# An antibody against the RelE toxin, one mutation at a time

The surface this antibody covered was a patch of β-strands and neighbouring loops, with tyrosines and leucines exposed among charged side chains. It belonged to our target, the bacterial addiction module toxin RelE.

Target: MYMAWRIEYSAEAFATLRRIPANLARTIRGKVERLAADPYAPNNNVRALKGRSGYRLRVGNWRVLYELRGDALLVHVMAVAPRGGAYD

Starting antibody Fv: VH: QVQLVQSGAEVKKPGSSVKVSCKASGGNFRSKLVHWVRQAPGQGLEYLGYIDIYFGVANYNEKFKGRVTITADKSTSTAYMELSSLRSEDTAVYYCARYVATPSGTFTLYWGQGTMVTVSS VL: DVVMTQSPLSLPVTLGQPASISCRSSQSLVSSYGINYLYWFQQRPGQSPRRLIYKASNRDSGVPDRFSGSGSGTDFTLKISRVEAEDVGVYYCMQNIQTPWTFGQGTKLEIK

The two are predicted to dock like this:
């Protein structure tokens, strides 16, 4: 069993999570925690972003945009956005 | 035992390109990021960028955007850094680095042996 | 980019005496989680860099306890309590709060 990756949310991502319904925010946080257990585990909801560094994790109609950073295995969540938004 | 083995030293003419390889073996490389750093003779360390060898996604220091290309071969755990339009100031030792798990369960940054690239007319 | 400024750039030290290296960043290296993304590296003559300290104050595995790191925000210090001959080399601070990684100019430690 591998150690989980650490998670940090950007100010923008944190602000979005505070703004959306609490049950949705909990769901998104839980999916990010599951991702951080092994970001390279097979996951149909993960895709590399086109034309830029980073990845997106699909959670229902929402997207979690994140980077993987190598200092002690960090998942850095850059943004949380609805499907079809500026980050789609 | 952990190894990051880089390709051998190269001598290049100005205006040409160089491609340095970095192959990982042994060790627990849970991070799939391969970082590239260079050091001109007698100078400090300068970051070039990284690649995620699992997804094939690279990120570059903007200073080198347009001249540096970082690629990977996932099947051989090998990353490549190519620098084009070489100039004399690109003469440096080029290092790759990766995070490796330690026996205590922490991670350390392991560096390749370095590849000397000399650019001269 | 985050600018990292080290002082001194040259540090001659008498064997057995303490040494102190300062690193200052152009912006805060502390995350909203209270973690300082500041690292110290040692490069002995002719060798690849070796990480000594991670997240400002944590010694890497195998690093002697005479090395310690301290500081927060923008001002950081690496201390060697008693310099040994094997400590000769160049020391770099590095930030990893954002990409690209940026390094201090290096501090060359010599035995005088």
């Amino acid at each position: 069993m591998y150690m989980a990756w650490r998670i940090e949310y950007s100010a923008e991502a944190f602000a979005t999570l505070r703004r959306i319904p609490a049950n949705l925010a909990r769901t998104i946080r839980g999916k990010v925690e599951r991702l951080a257990a092994d970001p390279y585990a097979p996951n149909n909801n993960v895709r590399a972003l086109k034309g830029r560094s980073g990845y997106r994790l699909r959670v229902g109609n929402w997207r979690v945009l994140y980077e993987l950073r190598g200092d002690a295995l960090l998942v850095h969540v850059m943004a949380v956005a609805p499907r079809g938004g500026a980050y789609d | 035992q952990v190894q990051l083995v880089q390709s051998g030293a190269e001598v290049k003419k100005p205006g040409s390109s160089v491609k340095v390889s970095c192959k990982a073996s042994g060790g627990n490389f849970r991070s799939k990021l391969v970082h590239w750093v260079r050091q001109a003779p007698g100078q400090g360390l300068e970051y070039l960028g990284y690649i995620d060898i699992y997804f094939g996604v690279a990120n570059y220091n903007e200073k080198f955007k347009g001249r540096v290309t970082i690629t990977a071969d996932k099947s051989t755990s090998t990353a490549y850094m190519e620098l084009s339009s070489l100039r004399s100031e690109d003469t440096a030792v080029y290092y790759c680095a990766r995070y490796v798990a330690t026996p205590s369960g922490t991670f350390t940054l392991y560096w390749g042996q370095g590849t000397m690239v000399t650019v001269s007319s | 980019d985050v600018v990292m400024t080290q002082s001194p750039l040259s540090l001659p030290v008498t064997l057995g005496q303490p040494a102190s290296i300062s690193c200052r960043s152009s912006q805060s290296l502390v995350s909203s989680y209270g973690i300082n993304y500041l690292y110290w590296f040692q490069q002995r003559p002719g060798q690849s860099p070796r990480r000594l300290i991670y997240k400002a104050s944590n010694r890497d595995s195998g690093v002697p306890d005479r090395f310690s790191g301290s500081g927060s925000g923008t001002d950081f210090t690496l201390k060697i309590s008693r310099v040994e001959a094997e400590d000769v080399g160049v020391y770099y601070c590095m930030q990893n709060i954002q990409t690209p990684w940026t390094f201090g100019q290096g501090t060359k430690l010599e035995i005088k």

Every structure and outcome here was computed rather than measured, so real binding may differ. Numbering runs sequentially along each chain, without an antibody numbering scheme.

## Heavy-chain arginine 30 to isoleucine

We began in CDR-H1, where Arg30 lay against the target's Tyr2 and Leu73 and hydrogen-bonded to the backbone of its Met3. With isoleucine there, the modelled interaction got much weaker. The mutant could not be placed reliably on the target, perhaps because a short, branched side chain offered neither arginine's reach nor its hydrogen bond.

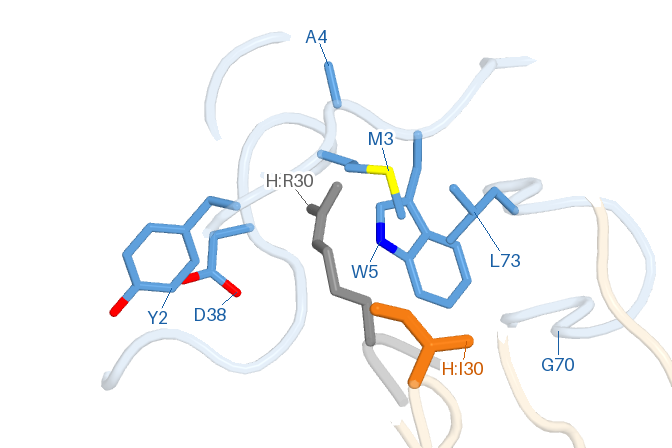
Heavy-chain arginine 30 (gray) to isoleucine (orange), with target residues including Tyr2, Met3 and Leu73 in blue. Each close-up shows one of several predicted models, with close polar atoms joined by dashes; the discussion ignores those that don't recur across predictions.

## Heavy-chain phenylalanine 107 to valine

In CDR-H3, Phe107 rested on the target's Ala72 and Leu73. Valine was predicted to strengthen binding, and this mutant became the running best. Val107 touched target Asp71 and Leu73, while heavy-chain Asn28, Arg30 and Phe55 gained contacts with target Tyr2, Trp5 and Ala48, respectively. Removing bulk may have let neighbouring loops settle closer.

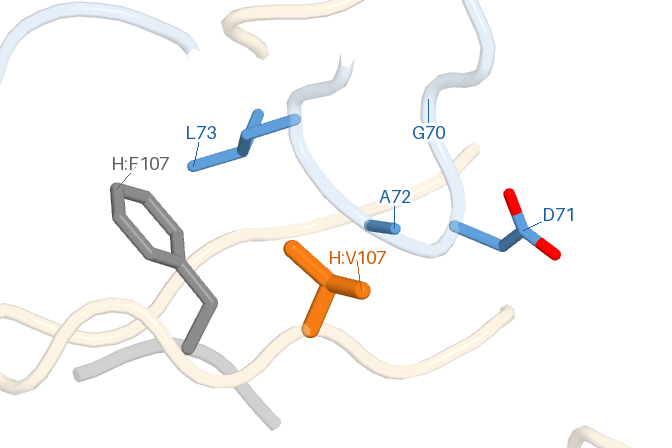
Heavy-chain phenylalanine 107 to valine, beside the target loop from Gly70 to Leu73.

## Light-chain tyrosine 33 to glutamate

Over in CDR-L1, Tyr33 leaned on the target's Glu8 and hydrogen-bonded to the backbone of its Tyr9. The glutamate mutant was predicted to bind worse than the running best. It still touched Glu8, but lost the hydrogen bond and brought two negative charges together, a likely source of repulsion.

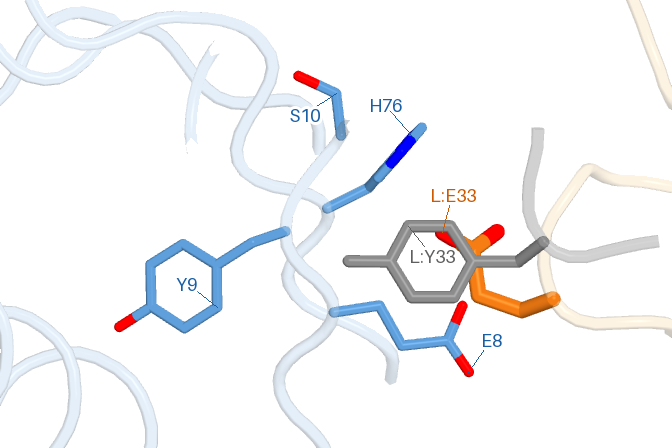
Light-chain tyrosine 33 to glutamate, near target Glu8 and Tyr9.

## Light-chain tyrosine 33 to aspartate

The same tyrosine, with its contacts to target Glu8 and Tyr9, was then exchanged for the shorter acid. Again the modelled interface deteriorated. Asp33 touched Glu8 and hydrogen-bonded to it through its own backbone, but like charges remained close. Both acids probably suffered from that repulsion and from losing the ring.

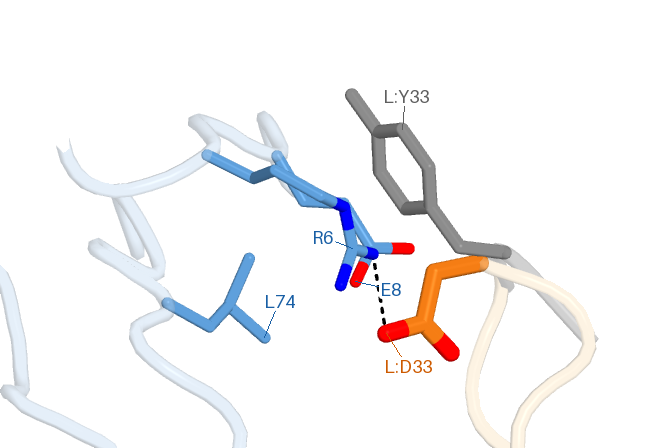
Light-chain tyrosine 33 to aspartate, near target Arg6, Glu8 and Leu74, with the earlier binder overlaid on the new pose.

## Light-chain threonine 99 to tyrosine

Thr99, in CDR-L3, had no consistent partner on the target. Tyrosine was predicted to be neutral and was not kept. It reached the target's Ser53, but that extra contact apparently counted for little.

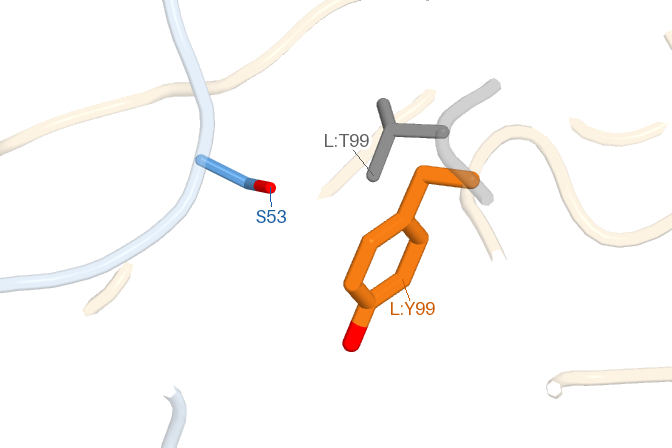
Light-chain threonine 99 to tyrosine, with target Ser53.

## Heavy-chain lysine 32 to glycine

Back in CDR-H1, Lys32 lay against the target's Tyr40. Removing its side chain was predicted to weaken binding. Glycine's backbone hydrogen-bonded to Tyr40, but heavy-chain Asn28 lost its contact with target Tyr2. The new bond probably could not replace lysine's packing, and glycine may have loosened the loop.

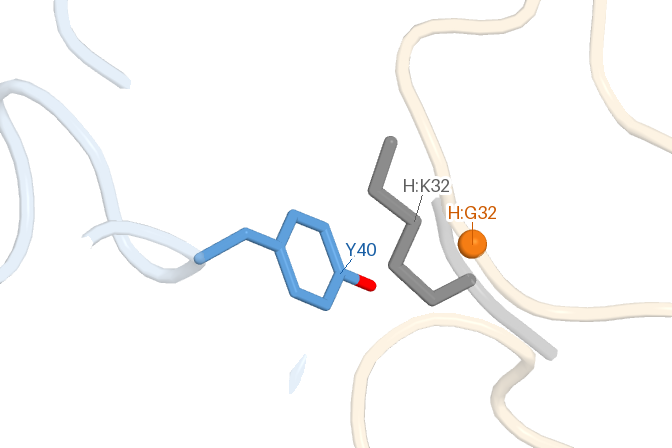
Heavy-chain lysine 32 to glycine, with target Tyr40.

## Heavy-chain arginine 30 to methionine

In the running best, Arg30 touched the target's Tyr2 and Trp5 and bonded to its Met3 backbone. The modelled interaction got weaker with methionine. Met30 settled against target Met3 and Leu73 without the hydrogen bond, while heavy-chain Asn28 and Val107 lost contact with target Tyr2 and Asp71, respectively. Together with isoleucine, this suggested that arginine's polar tip mattered.

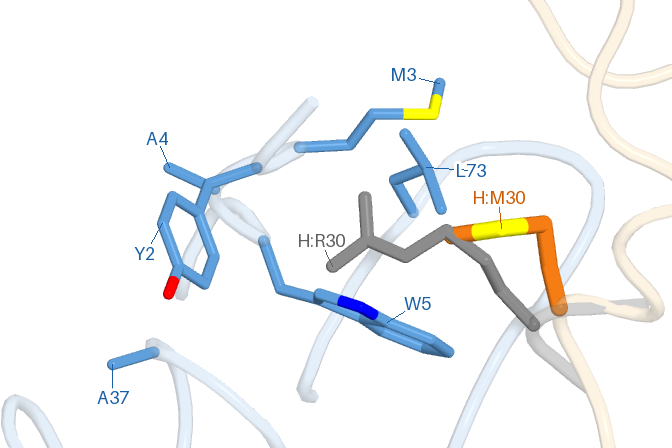
Heavy-chain arginine 30 to methionine, among target Tyr2, Met3, Trp5 and Leu73.

## Heavy-chain tyrosine 99 to lysine

Tyr99 of CDR-H3 covered the target's Gly70 and Asp71. The lysine mutant was predicted to bind far worse. No trustworthy pose emerged, so its contacts could not be read. Possibly this loop needed a broad ring more than a positive charge opposite its aspartate.

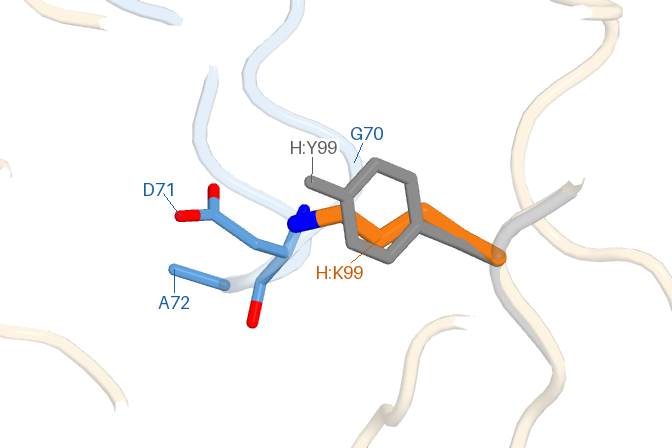
Heavy-chain tyrosine 99 to lysine, overlaid on the earlier pose beside target Gly70, Asp71 and Ala72.

## Light-chain asparagine 96 to tyrosine

In CDR-L3, Asn96 used its backbone to hydrogen-bond to the target's Arg69. With tyrosine the modelled interface improved, and the mutation joined heavy-chain Val107 in the running best. Tyr96 kept the bond and also packed against target Arg69 and Asp71, while light-chain Tyr37 gained a hydrogen bond to target Glu8. The ring probably filled space that asparagine had left open.

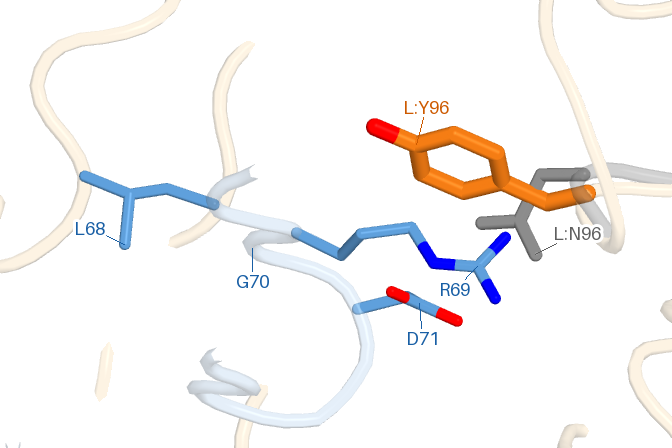
Light-chain asparagine 96 to tyrosine, near target Arg69 and Asp71, with the earlier binder overlaid on the new pose.

## Light-chain tyrosine 37 to serine

Tyr37 in CDR-L1 now hydrogen-bonded to the target's Arg6 and Glu8 and rested on the latter. Serine was predicted to be strongly deleterious. It made no stable contact, presumably being too short. Nearby light-chain residues found new partners, but light-chain Tyr33 lost its bond to target Tyr9, and heavy-chain Asp52 and Phe55 lost their packing against target Tyr40, suggesting a wider shift.

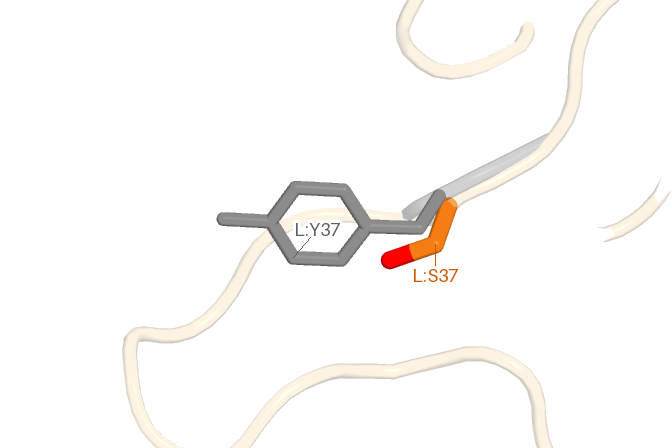
Light-chain tyrosine 37 to serine, with the earlier binder overlaid on the new pose and no target residues drawn.

## Heavy-chain asparagine 59 to aspartate

Asn59 of CDR-H2 sat against the target's Ser53. Aspartate left predicted binding about the same, and the running best stood. The contact persisted, so this spot seemed indifferent to the added charge.

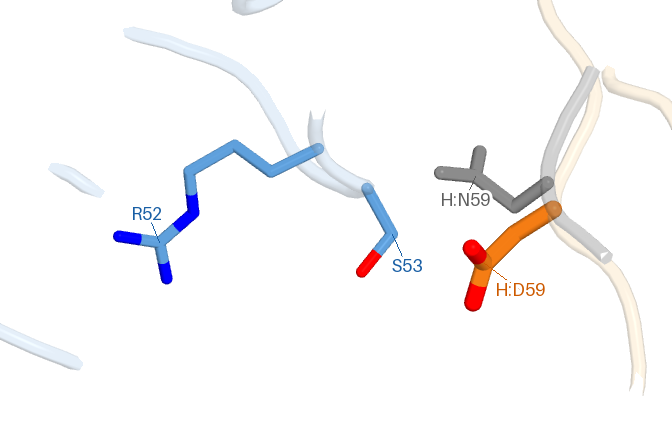
Heavy-chain asparagine 59 to aspartate, near target Arg52 and Ser53.

## Heavy-chain asparagine 28 to threonine

In CDR-H1, Asn28 touched and hydrogen-bonded to the target's Tyr2. The modelled interaction was essentially unchanged by threonine, which was not carried forward. Thr28 only grazed Tyr2, suggesting that the original bond had contributed little.

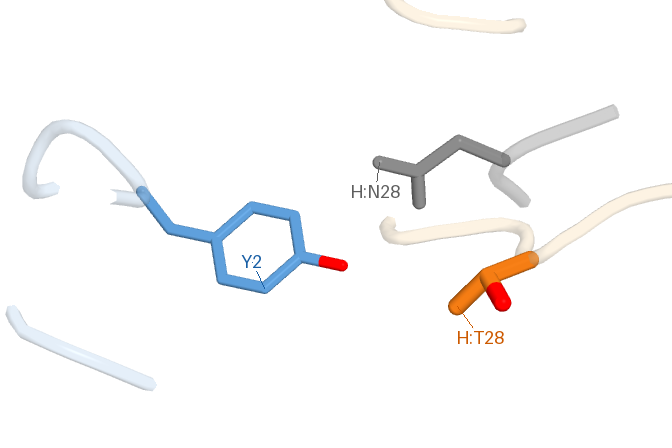
Heavy-chain asparagine 28 to threonine, with target Tyr2.

## Light-chain tyrosine 96 to phenylalanine

This mutation removed just the hydroxyl from Tyr96, which lay against the target's Arg69 and Asp71. It was predicted to weaken binding greatly. Phe96 still touched Asp71 but lost both the packing and the backbone bond with Arg69, and light-chain Tyr37 lost its bond to target Glu8. Asparagine and tyrosine had both supported that backbone bond, so a polar group may have helped position the loop.

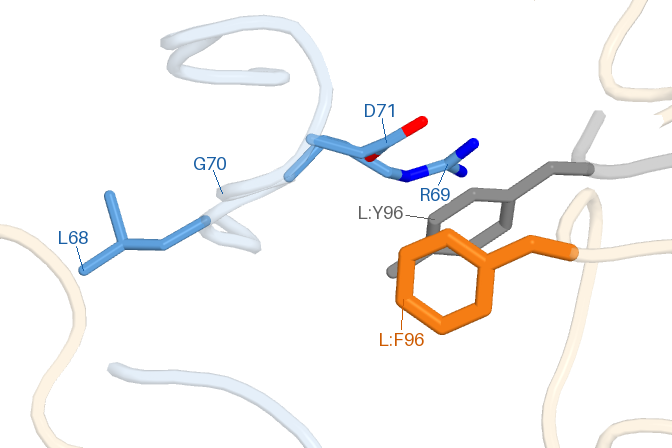
Light-chain tyrosine 96 to phenylalanine, beside target residues Leu68 to Asp71.

## Heavy-chain valine 57 to alanine

Val57, in CDR-H2, contacted the target's Ala48. The alanine mutant was predicted to bind better and became the running best, retaining the two earlier mutations. Ala57 scarcely reached Ala48 and nothing new formed, so the contacts did not explain the gain.

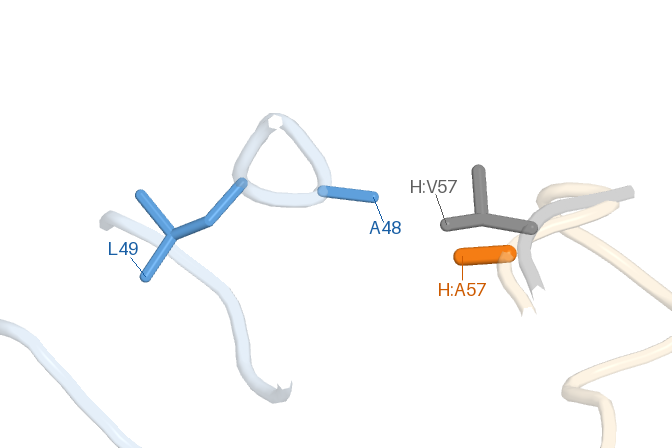
Heavy-chain valine 57 to alanine, near target Ala48 and Leu49.

## Heavy-chain leucine 33 to arginine

Leu33 of CDR-H1 only brushed the target's Tyr40, Tyr55 and Leu68. With arginine, the modelled interface deteriorated sharply. Arg33 hydrogen-bonded to target Tyr55 and formed a salt bridge with target Glu67, and other bonds appeared elsewhere. However, light-chain Tyr37 lost its bond to target Glu8, and light-chain Tyr39 and Tyr96 lost packing against target Asp71 and Arg69, respectively. Accommodating arginine probably disturbed the light chain's fit.

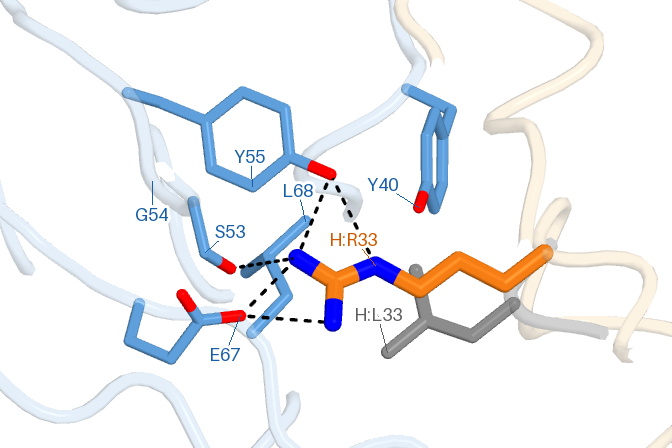
Heavy-chain leucine 33 to arginine, among target Tyr40, Tyr55, Glu67 and Leu68.

## Heavy-chain tyrosine 99 to isoleucine

Isoleucine took the place of the CDR-H3 ring covering target Gly70 and Asp71. The modelled interaction got much weaker than in the running best. Ile99 touched the same residues and some contacts formed elsewhere, but light-chain Tyr39 let go of target Asp71, and light-chain Tyr96 lost its bond to target Arg69. Since lysine had also fared poorly, the tyrosine may have held this target loop in register with the light chain.

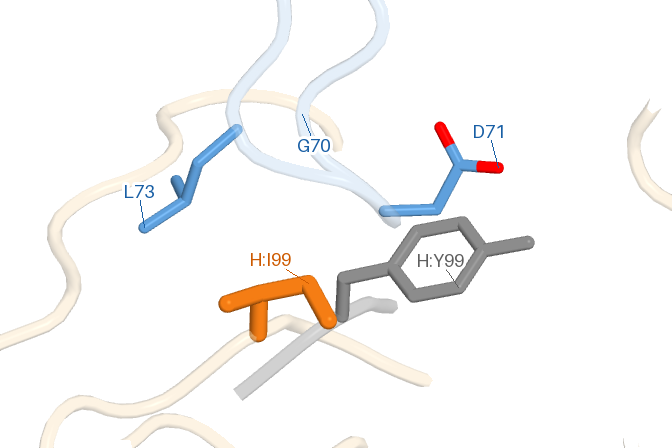
Heavy-chain tyrosine 99 to isoleucine, near target Gly70, Asp71 and Leu73.

## The resulting design and what RelE asked of it

The overall best combined heavy-chain phenylalanine 107 to valine, light-chain asparagine 96 to tyrosine and heavy-chain valine 57 to alanine. It was predicted to bind far better than the start, with a confidently modelled interface.

Final design: VH: QVQLVQSGAEVKKPGSSVKVSCKASGGNFRSKLVHWVRQAPGQGLEYLGYIDIYFGAANYNEKFKGRVTITADKSTSTAYMELSSLRSEDTAVYYCARYVATPSGTVTLYWGQGTMVTVSS VL: DVVMTQSPLSLPVTLGQPASISCRSSQSLVSSYGINYLYWFQQRPGQSPRRLIYKASNRDSGVPDRFSGSGSGTDFTLKISRVEAEDVGVYYCMQYIQTPWTFGQGTKLEIK

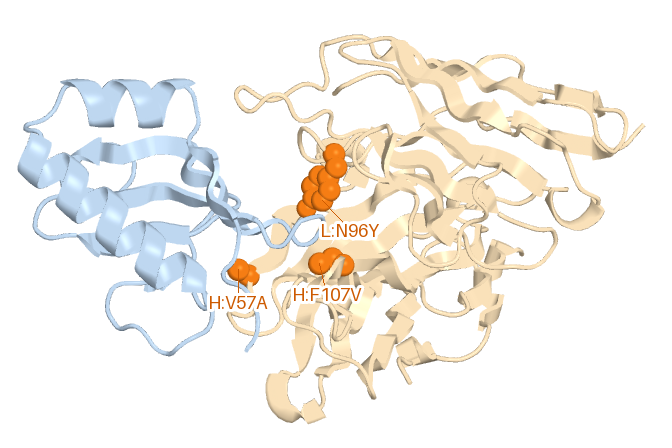
The whole final complex, with the target pale blue, the binder pale orange and the mutated side chains as orange spheres.

So what did the predictions favor? Above all, they favored tyrosines: heavy-chain Tyr99 and light-chain Tyr96 against the target's Arg69 to Asp71, and light-chain Tyr33 and Tyr37 around its Glu8. They also preferred long, polar-tipped side chains in CDR-H1, with Arg30 reaching the target's Met3 backbone and Lys32 lying on its Tyr40. Heavy-chain Asp52, Tyr54 and Phe55 met that same tyrosine, and light-chain Tyr39 bonded to target Asp71, though these positions were never varied. At heavy-chain positions 57 and 107, smaller nonpolar side chains did better.

The predictions argued against putting acids beside target Glu8, crowding heavy-chain position 33 with arginine, or trimming the key tyrosines, even by a hydroxyl at light-chain position 96. In these models, a new contact was no guarantee of a gain, especially when it came at the expense of those tyrosines.